Biochemist: The target is an IPExxxVDY family protein from Bacteroidota, with this sequence: MSAKITLDFVAYSDIAVLAVCAPMRDYRFIWHINNDLQYSFAQEPPFSWFHKKLKADYEFALFTCPNHEDIVILSNRNENVLLVPKLATVDFFIVFTDSADPKEVALWKNTLQKIQGVTLITQLQGKQLDDFQTILSDIEAQETERKKAEKQERKGF

The starting minibinder is: MTVEEVIEAYKKKTGIDPAEVFLGQLNYYIKEAIKKHPNATPEEIVDILMEEHPDYFEFMEENQ

Backbone model:
């Protein structure tokens, strides 16, 4: 799996997303995932996203795990800028791709909900999930365009 | 310099083995610091990181 958000968010209806309200440092939250669920998530280079209303690029933290390419963890915050403004109390998104197993999603939710400092975990449904998938698609499209432009510019084109 | 050299400098300075707590986060911080300070020594990188991320290194000490 690459160190960035992959372009292969398979059919949007097949993903599951846990929205986590946990006002703690990202490394503390990721440590709990690794310790309590036996994973090896690590921070990758952040992804960039152009915010159309603010007319600027912002970087958001990205965490991935070797041998678990189907799970990606994203920060909802870059200081005062939110990836998903309508979900302002959410600090992290856990994205399960590639035909997410409902039992696995439930295990994550129930295990992580018990962590001191986690105030709420919900699974995105309906319009919230659709809106989130639209944002993911936009991130993928922008990353693809950025890489094409960088490649063309380096070649003197 | 390599990430491994900085990890060894950290272990010598602190006595903490980061693999027992959260090596993945430390690796990320080290990679970024090496890019920013290519002429620093591994020991200098450790000092820089501990000054820049005091909460993280307190966390490492708490969970060893």
């Amino acid at each position: 799996m690459s160190a960035k958000i992959t372009l292969d968010f398979v059919a949007y209806s097949d993903i599951a997303v846990l929205a986590v309200c946990a006002p703690m440092r990202d490394y503390r939250f990721i440590w709990h995932i690794n310790n309590d669920l036996q994973y090896s998530f690590a921070q990758e280079p952040p992804f960039s996203w152009f915010h159309k209303k603010l007319k600027a690029d912002y970087e958001f933290a990205l965490f991935t795990c070797p041998n678990h390419e189907d799970i990606v963890i994203l920060s909802n915050r870059n200081e005062n800028v939110l990836l998903v403004p309508k979900l302002a109390t959410v600090d992290f998104f856990i994205v399960f791709t590639d035909s997410a197993d409902p039992k696995e999603v439930a295990l994550w939710k129930n295990t992580l909900q018990k962590i001191q400092g986690v105030t709420l975990i919900t699974q995105l449904q309906g319009k919230q999930l659709d809106d989130f998938q639209t944002i993911l698609s936009d991130i993928e499209a922008q990353e693809t365009e950025r890489k094409k432009a960088e490649k063309q510019e380096r070649k003197g084109f | 310099m390599t990430v491994e050299e900085v990890i060894e400098a950290y272990k010598k300075k602190t006595g903490i083995d980061p693999a027992e707590v959260f090596l993945g986060q430390l690796n990320y911080y080290i990679k970024e610091a090496i890019k920013k300070h290519p002429n620093a020594t591994p020991e200098e990188i450790v000092d820089i990181l501990m000054e820049e991320h005091p909460d993280y290194f307190e966390f490492m000490e708490e969970n060893q």

Structural biologist: Every structure we discuss, and every gain, loss or lack of change, is computed rather than measured.

Biochemist: What does Gly24Met do in the binder's second helix?

Structural biologist: It is predicted to be strongly deleterious. The glycine only grazes target Ala42, and with methionine the binder has no reliable placement. There may be too little room here for a long side chain.

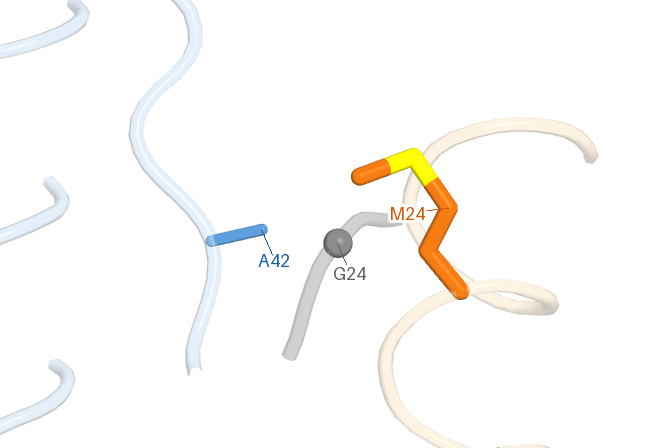
Gly24Met is overlaid on the earlier pose, with the old residue gray, the new one orange and target Ala42 blue. Here and below, any dashes link polar atoms that lie close in one sampled model; the description keeps to bonds found in a majority of the models.

Biochemist: What about Tyr28Met + Asn63Tyr?

Structural biologist: That pair is predicted to be deleterious. Binder Tyr28, in helix 2, rests against target Gln43 and Glu44, while Asn63, in helix 4, just brushes target Trp31. The variant's docking is uncertain, and either the lost ring or the added bulk could be responsible.

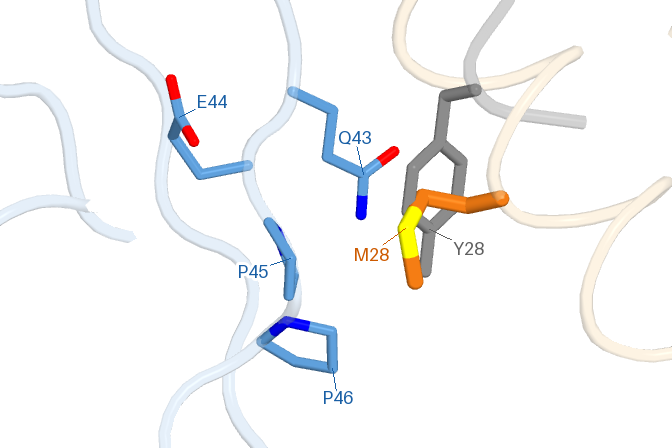
Tyr28Met is shown beside target Gln43, Glu44, Pro45 and Pro46.

Biochemist: And Asp55Gly + Phe59Thr, both in helix 4?

Structural biologist: Together they are predicted to be strongly deleterious. Asp55 forms a salt bridge with target Arg25 and a backbone hydrogen bond to target Tyr27, and Phe59 lies against target Tyr27, Arg28 and Trp31. Removing both a charge and a broad nonpolar face may explain why no convincing complex emerges.

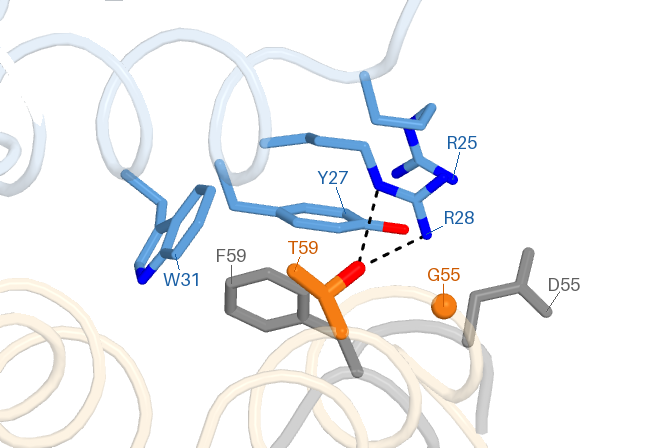
Asp55Gly + Phe59Thr appears with target Arg25, Tyr27, Arg28 and Trp31.

Biochemist: How does Phe59Tyr fare alone?

Structural biologist: It is predicted to be deleterious, with no dependable pose. Tyrosine adds only a hydroxyl, so I infer that a polar ring tip fits poorly against target Tyr27, Arg28 and Trp31.

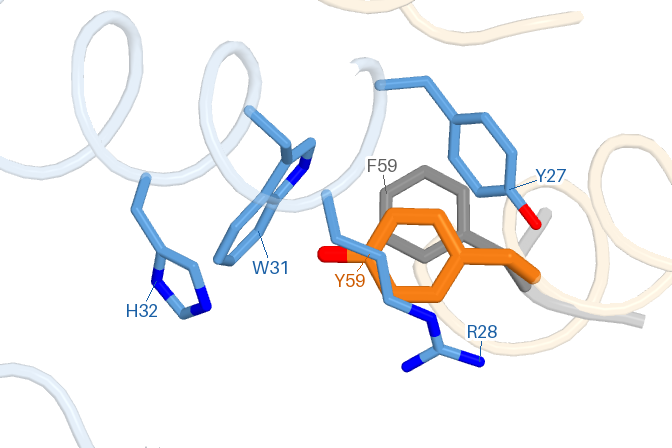
Phe59Tyr is drawn among target Tyr27, Arg28, Trp31 and His32.

Biochemist: What happens with Asp55Glu + Phe59Trp?

Structural biologist: This variant is predicted to be neutral, so the starting design remains the current lead. Glutamate keeps the salt bridge to target Arg25, and tryptophan covers the same residues as phenylalanine. Binder Val21 gains packing against target Trp31, but binder Phe22 loses target Tyr27 and Ile30, and binder Glu62 loses its salt bridge to target Arg28.

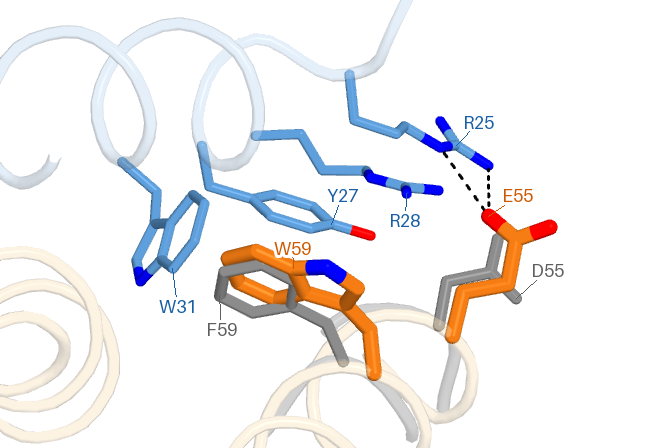
Asp55Glu + Phe59Trp is shown with target Arg25, Tyr27, Arg28 and Trp31.

Biochemist: And Lys12Arg + Tyr56Phe?

Structural biologist: The pair is predicted to be beneficial and becomes the current lead. Position 12, in helix 1, makes no lasting target contact either way. Position 56, in helix 4, keeps its packing and backbone hydrogen bond with target Tyr27, so its hydroxyl seems dispensable. Binder Val21 gains packing against target Trp31 and Asn34, while binder Phe22 and Glu62 lose the same contacts as in the previous variant. Neither mutation can be credited alone.

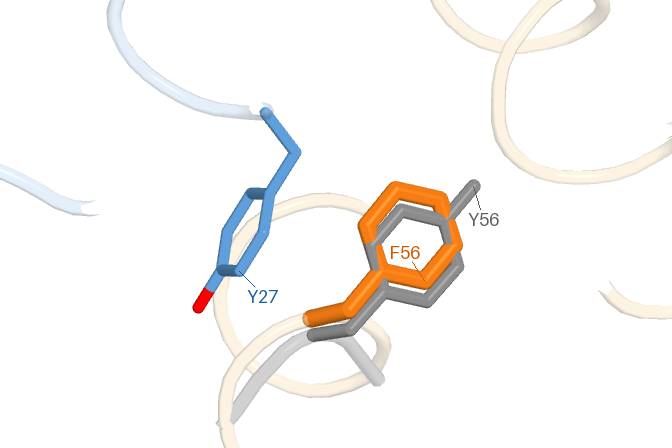
Tyr56Phe appears next to target Tyr27.

Biochemist: On that background, what does Phe22Met + Phe59Met do?

Structural biologist: It is predicted to be deleterious. Both rings, from helices 2 and 4, lean on target Trp31, and the variant cannot be placed with confidence. Flexible methionines may substitute poorly for flat aromatic faces, though their effects cannot be separated.

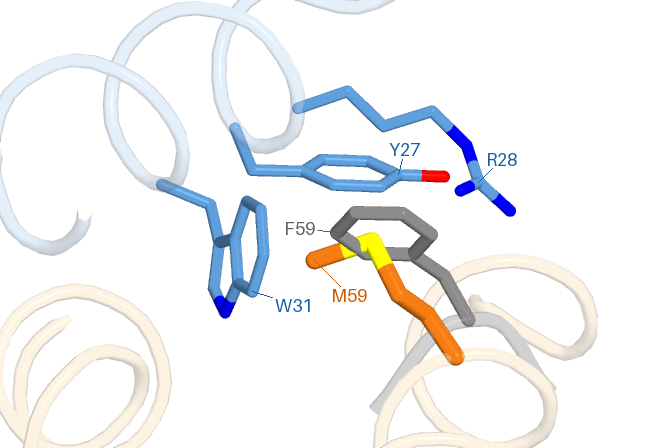
Phe59Met is drawn with target Tyr27, Arg28 and Trp31.

Biochemist: How about Tyr28Leu?

Structural biologist: Leucine is predicted to be deleterious. It fails to maintain tyrosine's contacts with target Gln43 and Glu44, and the binder shifts. New packing appears against target Tyr27, Ile30 and Ala42, but the losses include binder Gln25's hydrogen bond to target Gln43 and the salt bridge to target Arg25. The ring probably helps hold the binder in register.

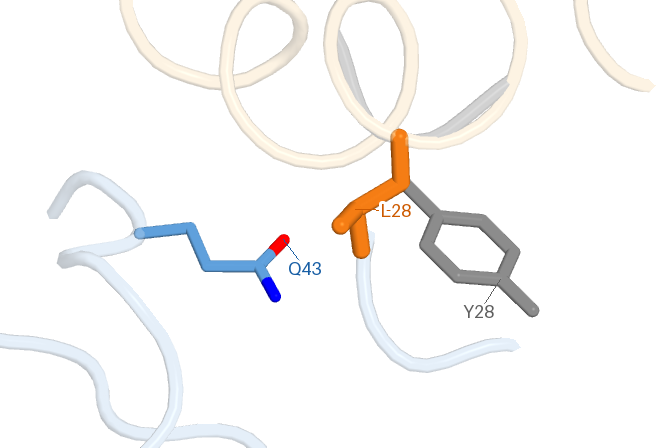
Tyr28Leu is shown near target Gln43, with the old binder overlaid on the new pose.

Biochemist: What does Phe22His give?

Structural biologist: It is predicted to be beneficial and joins the current lead. Where phenylalanine meets only target Trp31, histidine also reaches target Tyr27 and Ile30 and hydrogen bonds to that tyrosine's backbone. A ring with polar nitrogens can do both jobs, which may explain the gain. Binder Asp55 also gains packing and a hydrogen bond with target Tyr27, while binder Val21 trades its packing for a backbone hydrogen bond to target Trp31.

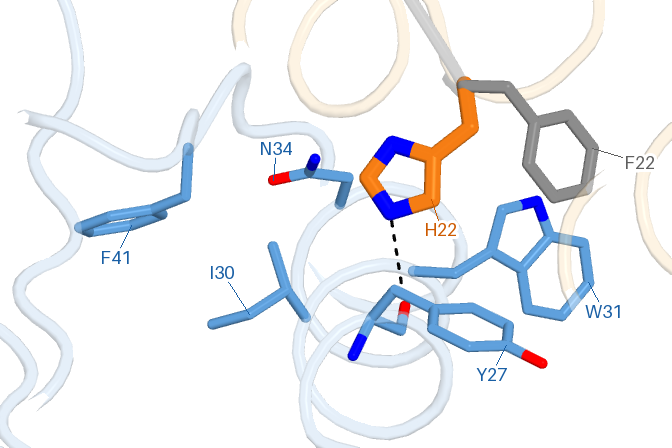
Phe22His appears among target Tyr27, Ile30, Trp31, Asn34 and Phe41.

Biochemist: And Pro54Gly, in helix 4?

Structural biologist: That is predicted to be neutral and is not kept. Neither residue steadily touches the target. Binder Val21 swaps its hydrogen bond for packing on target Trp31, and binder His22 lets go of target Tyr27.

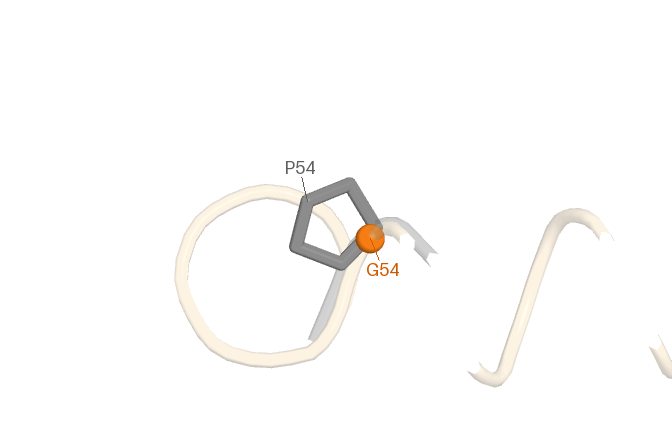
Pro54Gly is shown with no target residue near enough to draw.

Biochemist: What about His22Phe + Lys31Arg?

Structural biologist: The combination is predicted to be neutral, so histidine stays. Phenylalanine retains only the contact with target Trp31, and the new arginine in helix 2 merely skims target Gln43. Binder Val21 again exchanges its hydrogen bond for packing against target Trp31 and Asn34, perhaps offsetting the losses.

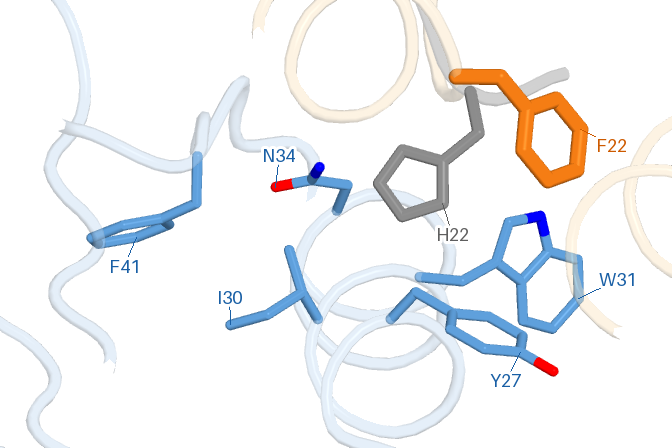
His22Phe is drawn among target Tyr27, Ile30, Trp31, Asn34 and Phe41.

Biochemist: How does Glu20Pro turn out?

Structural biologist: It is predicted to be deleterious. Neither residue has a stable target contact, but binder Val21 loses its hydrogen bond to target Trp31, and binder His22 loses its hold on target Tyr27. Proline restricts the backbone and may disturb these neighbours in helix 2.

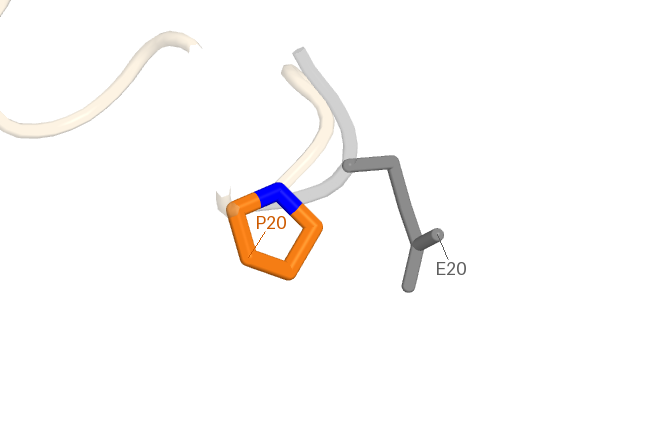
Glu20Pro appears without any target residue in drawing range.

Biochemist: And Val21Ile + Phe56Trp?

Structural biologist: This pair is predicted to be beneficial, and both are carried forward. In place of valine's backbone hydrogen bond, isoleucine nestles against Trp31, Asn34 and Asn35 on the target's helix. Tryptophan keeps the packing against target Tyr27, while binder His22 loses target Tyr27 and Ile30. Larger nonpolar surfaces may fill the interface better, but each mutation's share is unknown.

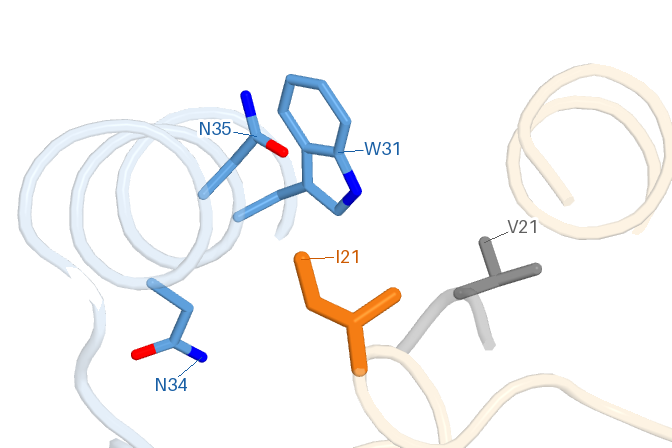
Val21Ile is shown beside target Trp31, Asn34 and Asn35.

Biochemist: What follows from Ile21Phe?

Structural biologist: Phenylalanine is predicted to be strongly deleterious. Isoleucine's fit against target Trp31, Asn34 and Asn35 gives way to an uncertain pose. The site seems to accept a compact, branched side chain more readily than a wide, rigid ring.

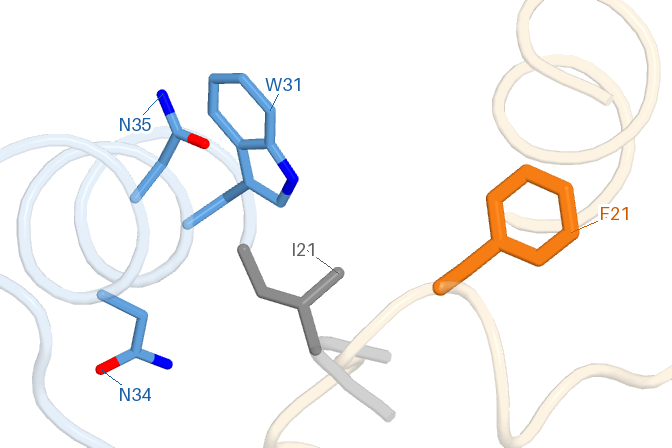
Ile21Phe is overlaid on the earlier pose near target Trp31, Asn34 and Asn35.

Biochemist: What about His22Phe + Asn27Ser?

Structural biologist: This variant is predicted to be beneficial and becomes the current lead. By now histidine scarcely reaches target Trp31, and phenylalanine restores packing there. Binder position 27, in helix 2, has no persistent target contact before or after. The preferred ring at 22 may depend on its neighbours, although the serine could also contribute.

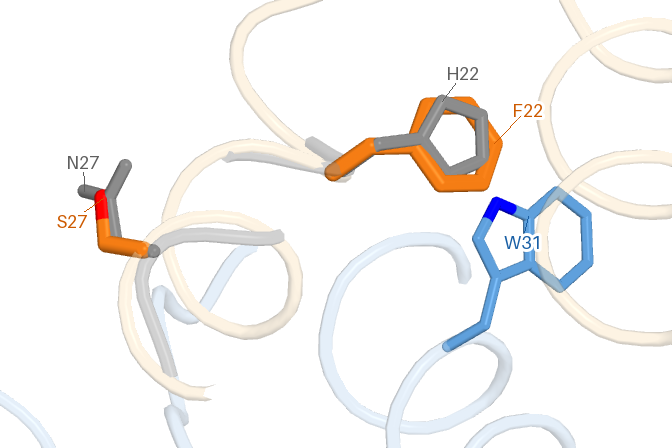
His22Phe + Asn27Ser is drawn with target Trp31.

Biochemist: What does Pro54Gly do in this setting?

Structural biologist: Here it is predicted to be beneficial, and it is kept. Position 54 still makes no steady contact, but adjacent Asp55 gains a hydrogen bond and packing with target Tyr27. A freer backbone may let the aspartate settle. When this mutation is neutral, in the earlier background, those contacts are already present, which could explain the difference.

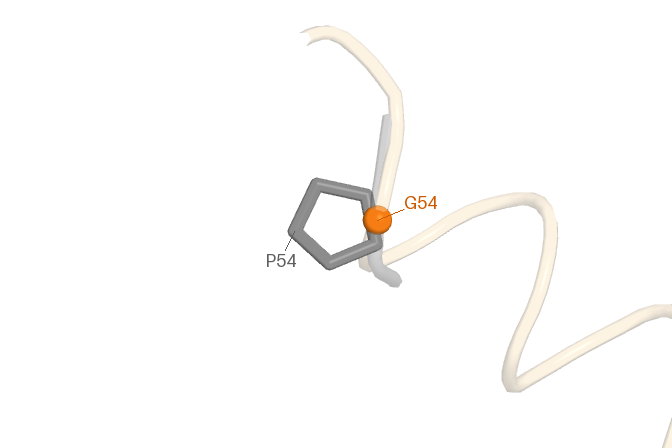
Pro54Gly is shown with no target residue close enough to include.

Biochemist: And Ile21Arg + Phe59Gly?

Structural biologist: They are predicted to be strongly deleterious, leaving no trustworthy pose. Both original side chains press against target Trp31. Making one long and charged while deleting the other probably dismantles the nonpolar cover over that ring.

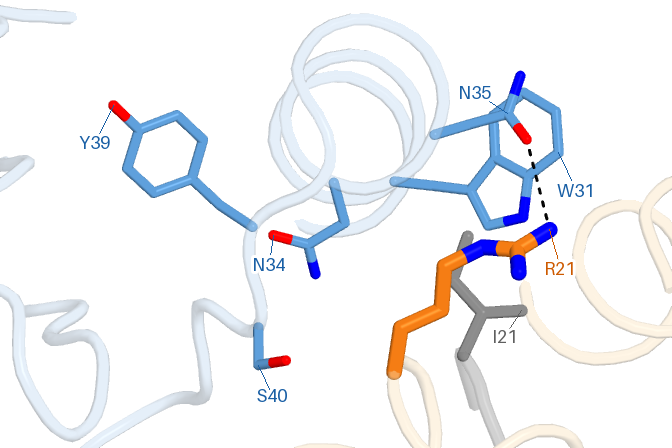
Ile21Arg appears with target Trp31, Asn34, Asn35, Tyr39 and Ser40.

Biochemist: How about Ile21Asn + Tyr28Asn?

Structural biologist: That too is predicted to be strongly deleterious, and the binder's placement is unresolved. Small polar amides presumably cannot replace the packing around target Trp31 and along target Gln43 and Glu44, though either loss might dominate.

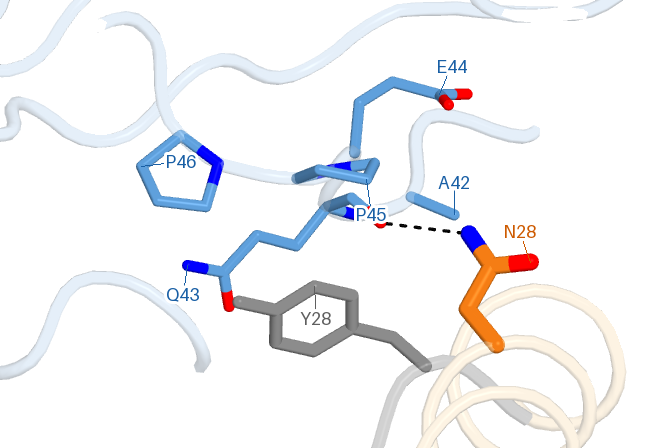
Tyr28Asn is drawn beside target residues Ala42 through Pro46.

Biochemist: And Tyr28Phe?

Structural biologist: It is predicted to be neutral, so the current lead keeps tyrosine. Phenylalanine lies against target Gln43 and Glu44 just as tyrosine does. Taken with the leucine result, this suggests that the ring matters more than the hydroxyl.

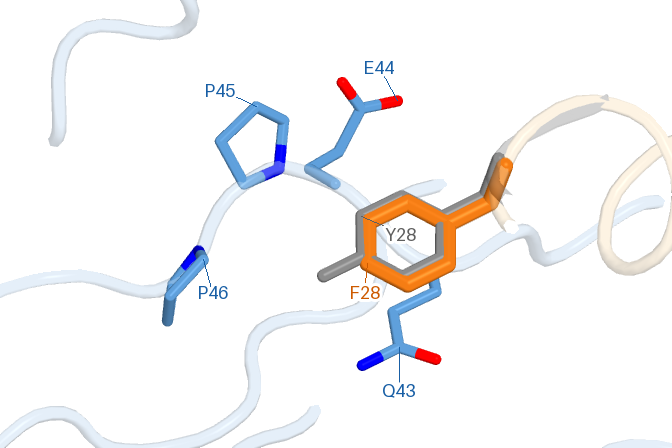
Tyr28Phe is shown with target Gln43, Glu44, Pro45 and Pro46.

Biochemist: Which design is best overall?

Structural biologist: The one carrying Lys12Arg + Val21Ile + Asn27Ser + Pro54Gly + Tyr56Trp, with position 22 back at phenylalanine. It is predicted to be far better than the start, and its interface is modelled with confidence.

Its sequence is: MTVEEVIEAYKRKTGIDPAEIFLGQLSYYIKEAIKKHPNATPEEIVDILMEEHGDWFEFMEENQ

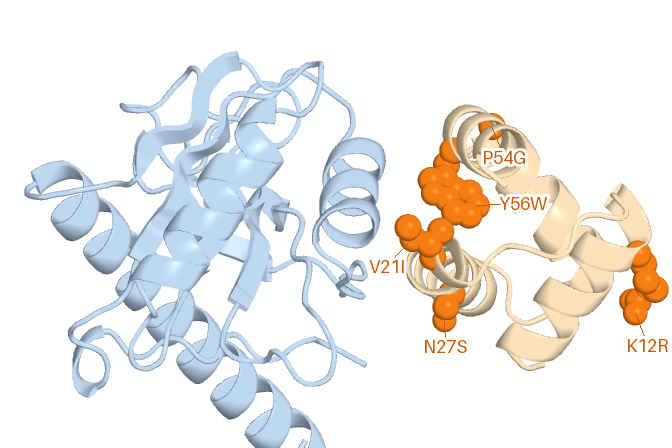
The whole final complex shows the target in pale blue and the binder in pale orange, with side chains that differ from the start as orange spheres.

Biochemist: So what does this target want from a binder?

Structural biologist: The predictions favor nonpolar packing around target Tyr27 and Trp31, supplied by binder helices 2 and 4. On the binder, that means a branched aliphatic residue such as isoleucine at 21, phenylalanine or, in some backgrounds, histidine at 22, an aromatic ring such as tryptophan at 56, and phenylalanine at 59. An acid at binder position 55 pairs with target Arg25, and glutamate there is tolerated together with tryptophan at 59. Along the target's loop, the models favor binder Gln25 hydrogen bonding to target Gln43, and tyrosine or phenylalanine at binder position 28. Glycine at 54 can help indirectly, depending on context.

They disfavor methionine at binder position 24, proline at 20, phenylalanine at 21, leucine at 28 and tyrosine at 59. Polar residues at 21 and loss of the ring at 59 also look worth avoiding, though that evidence comes only from paired mutations.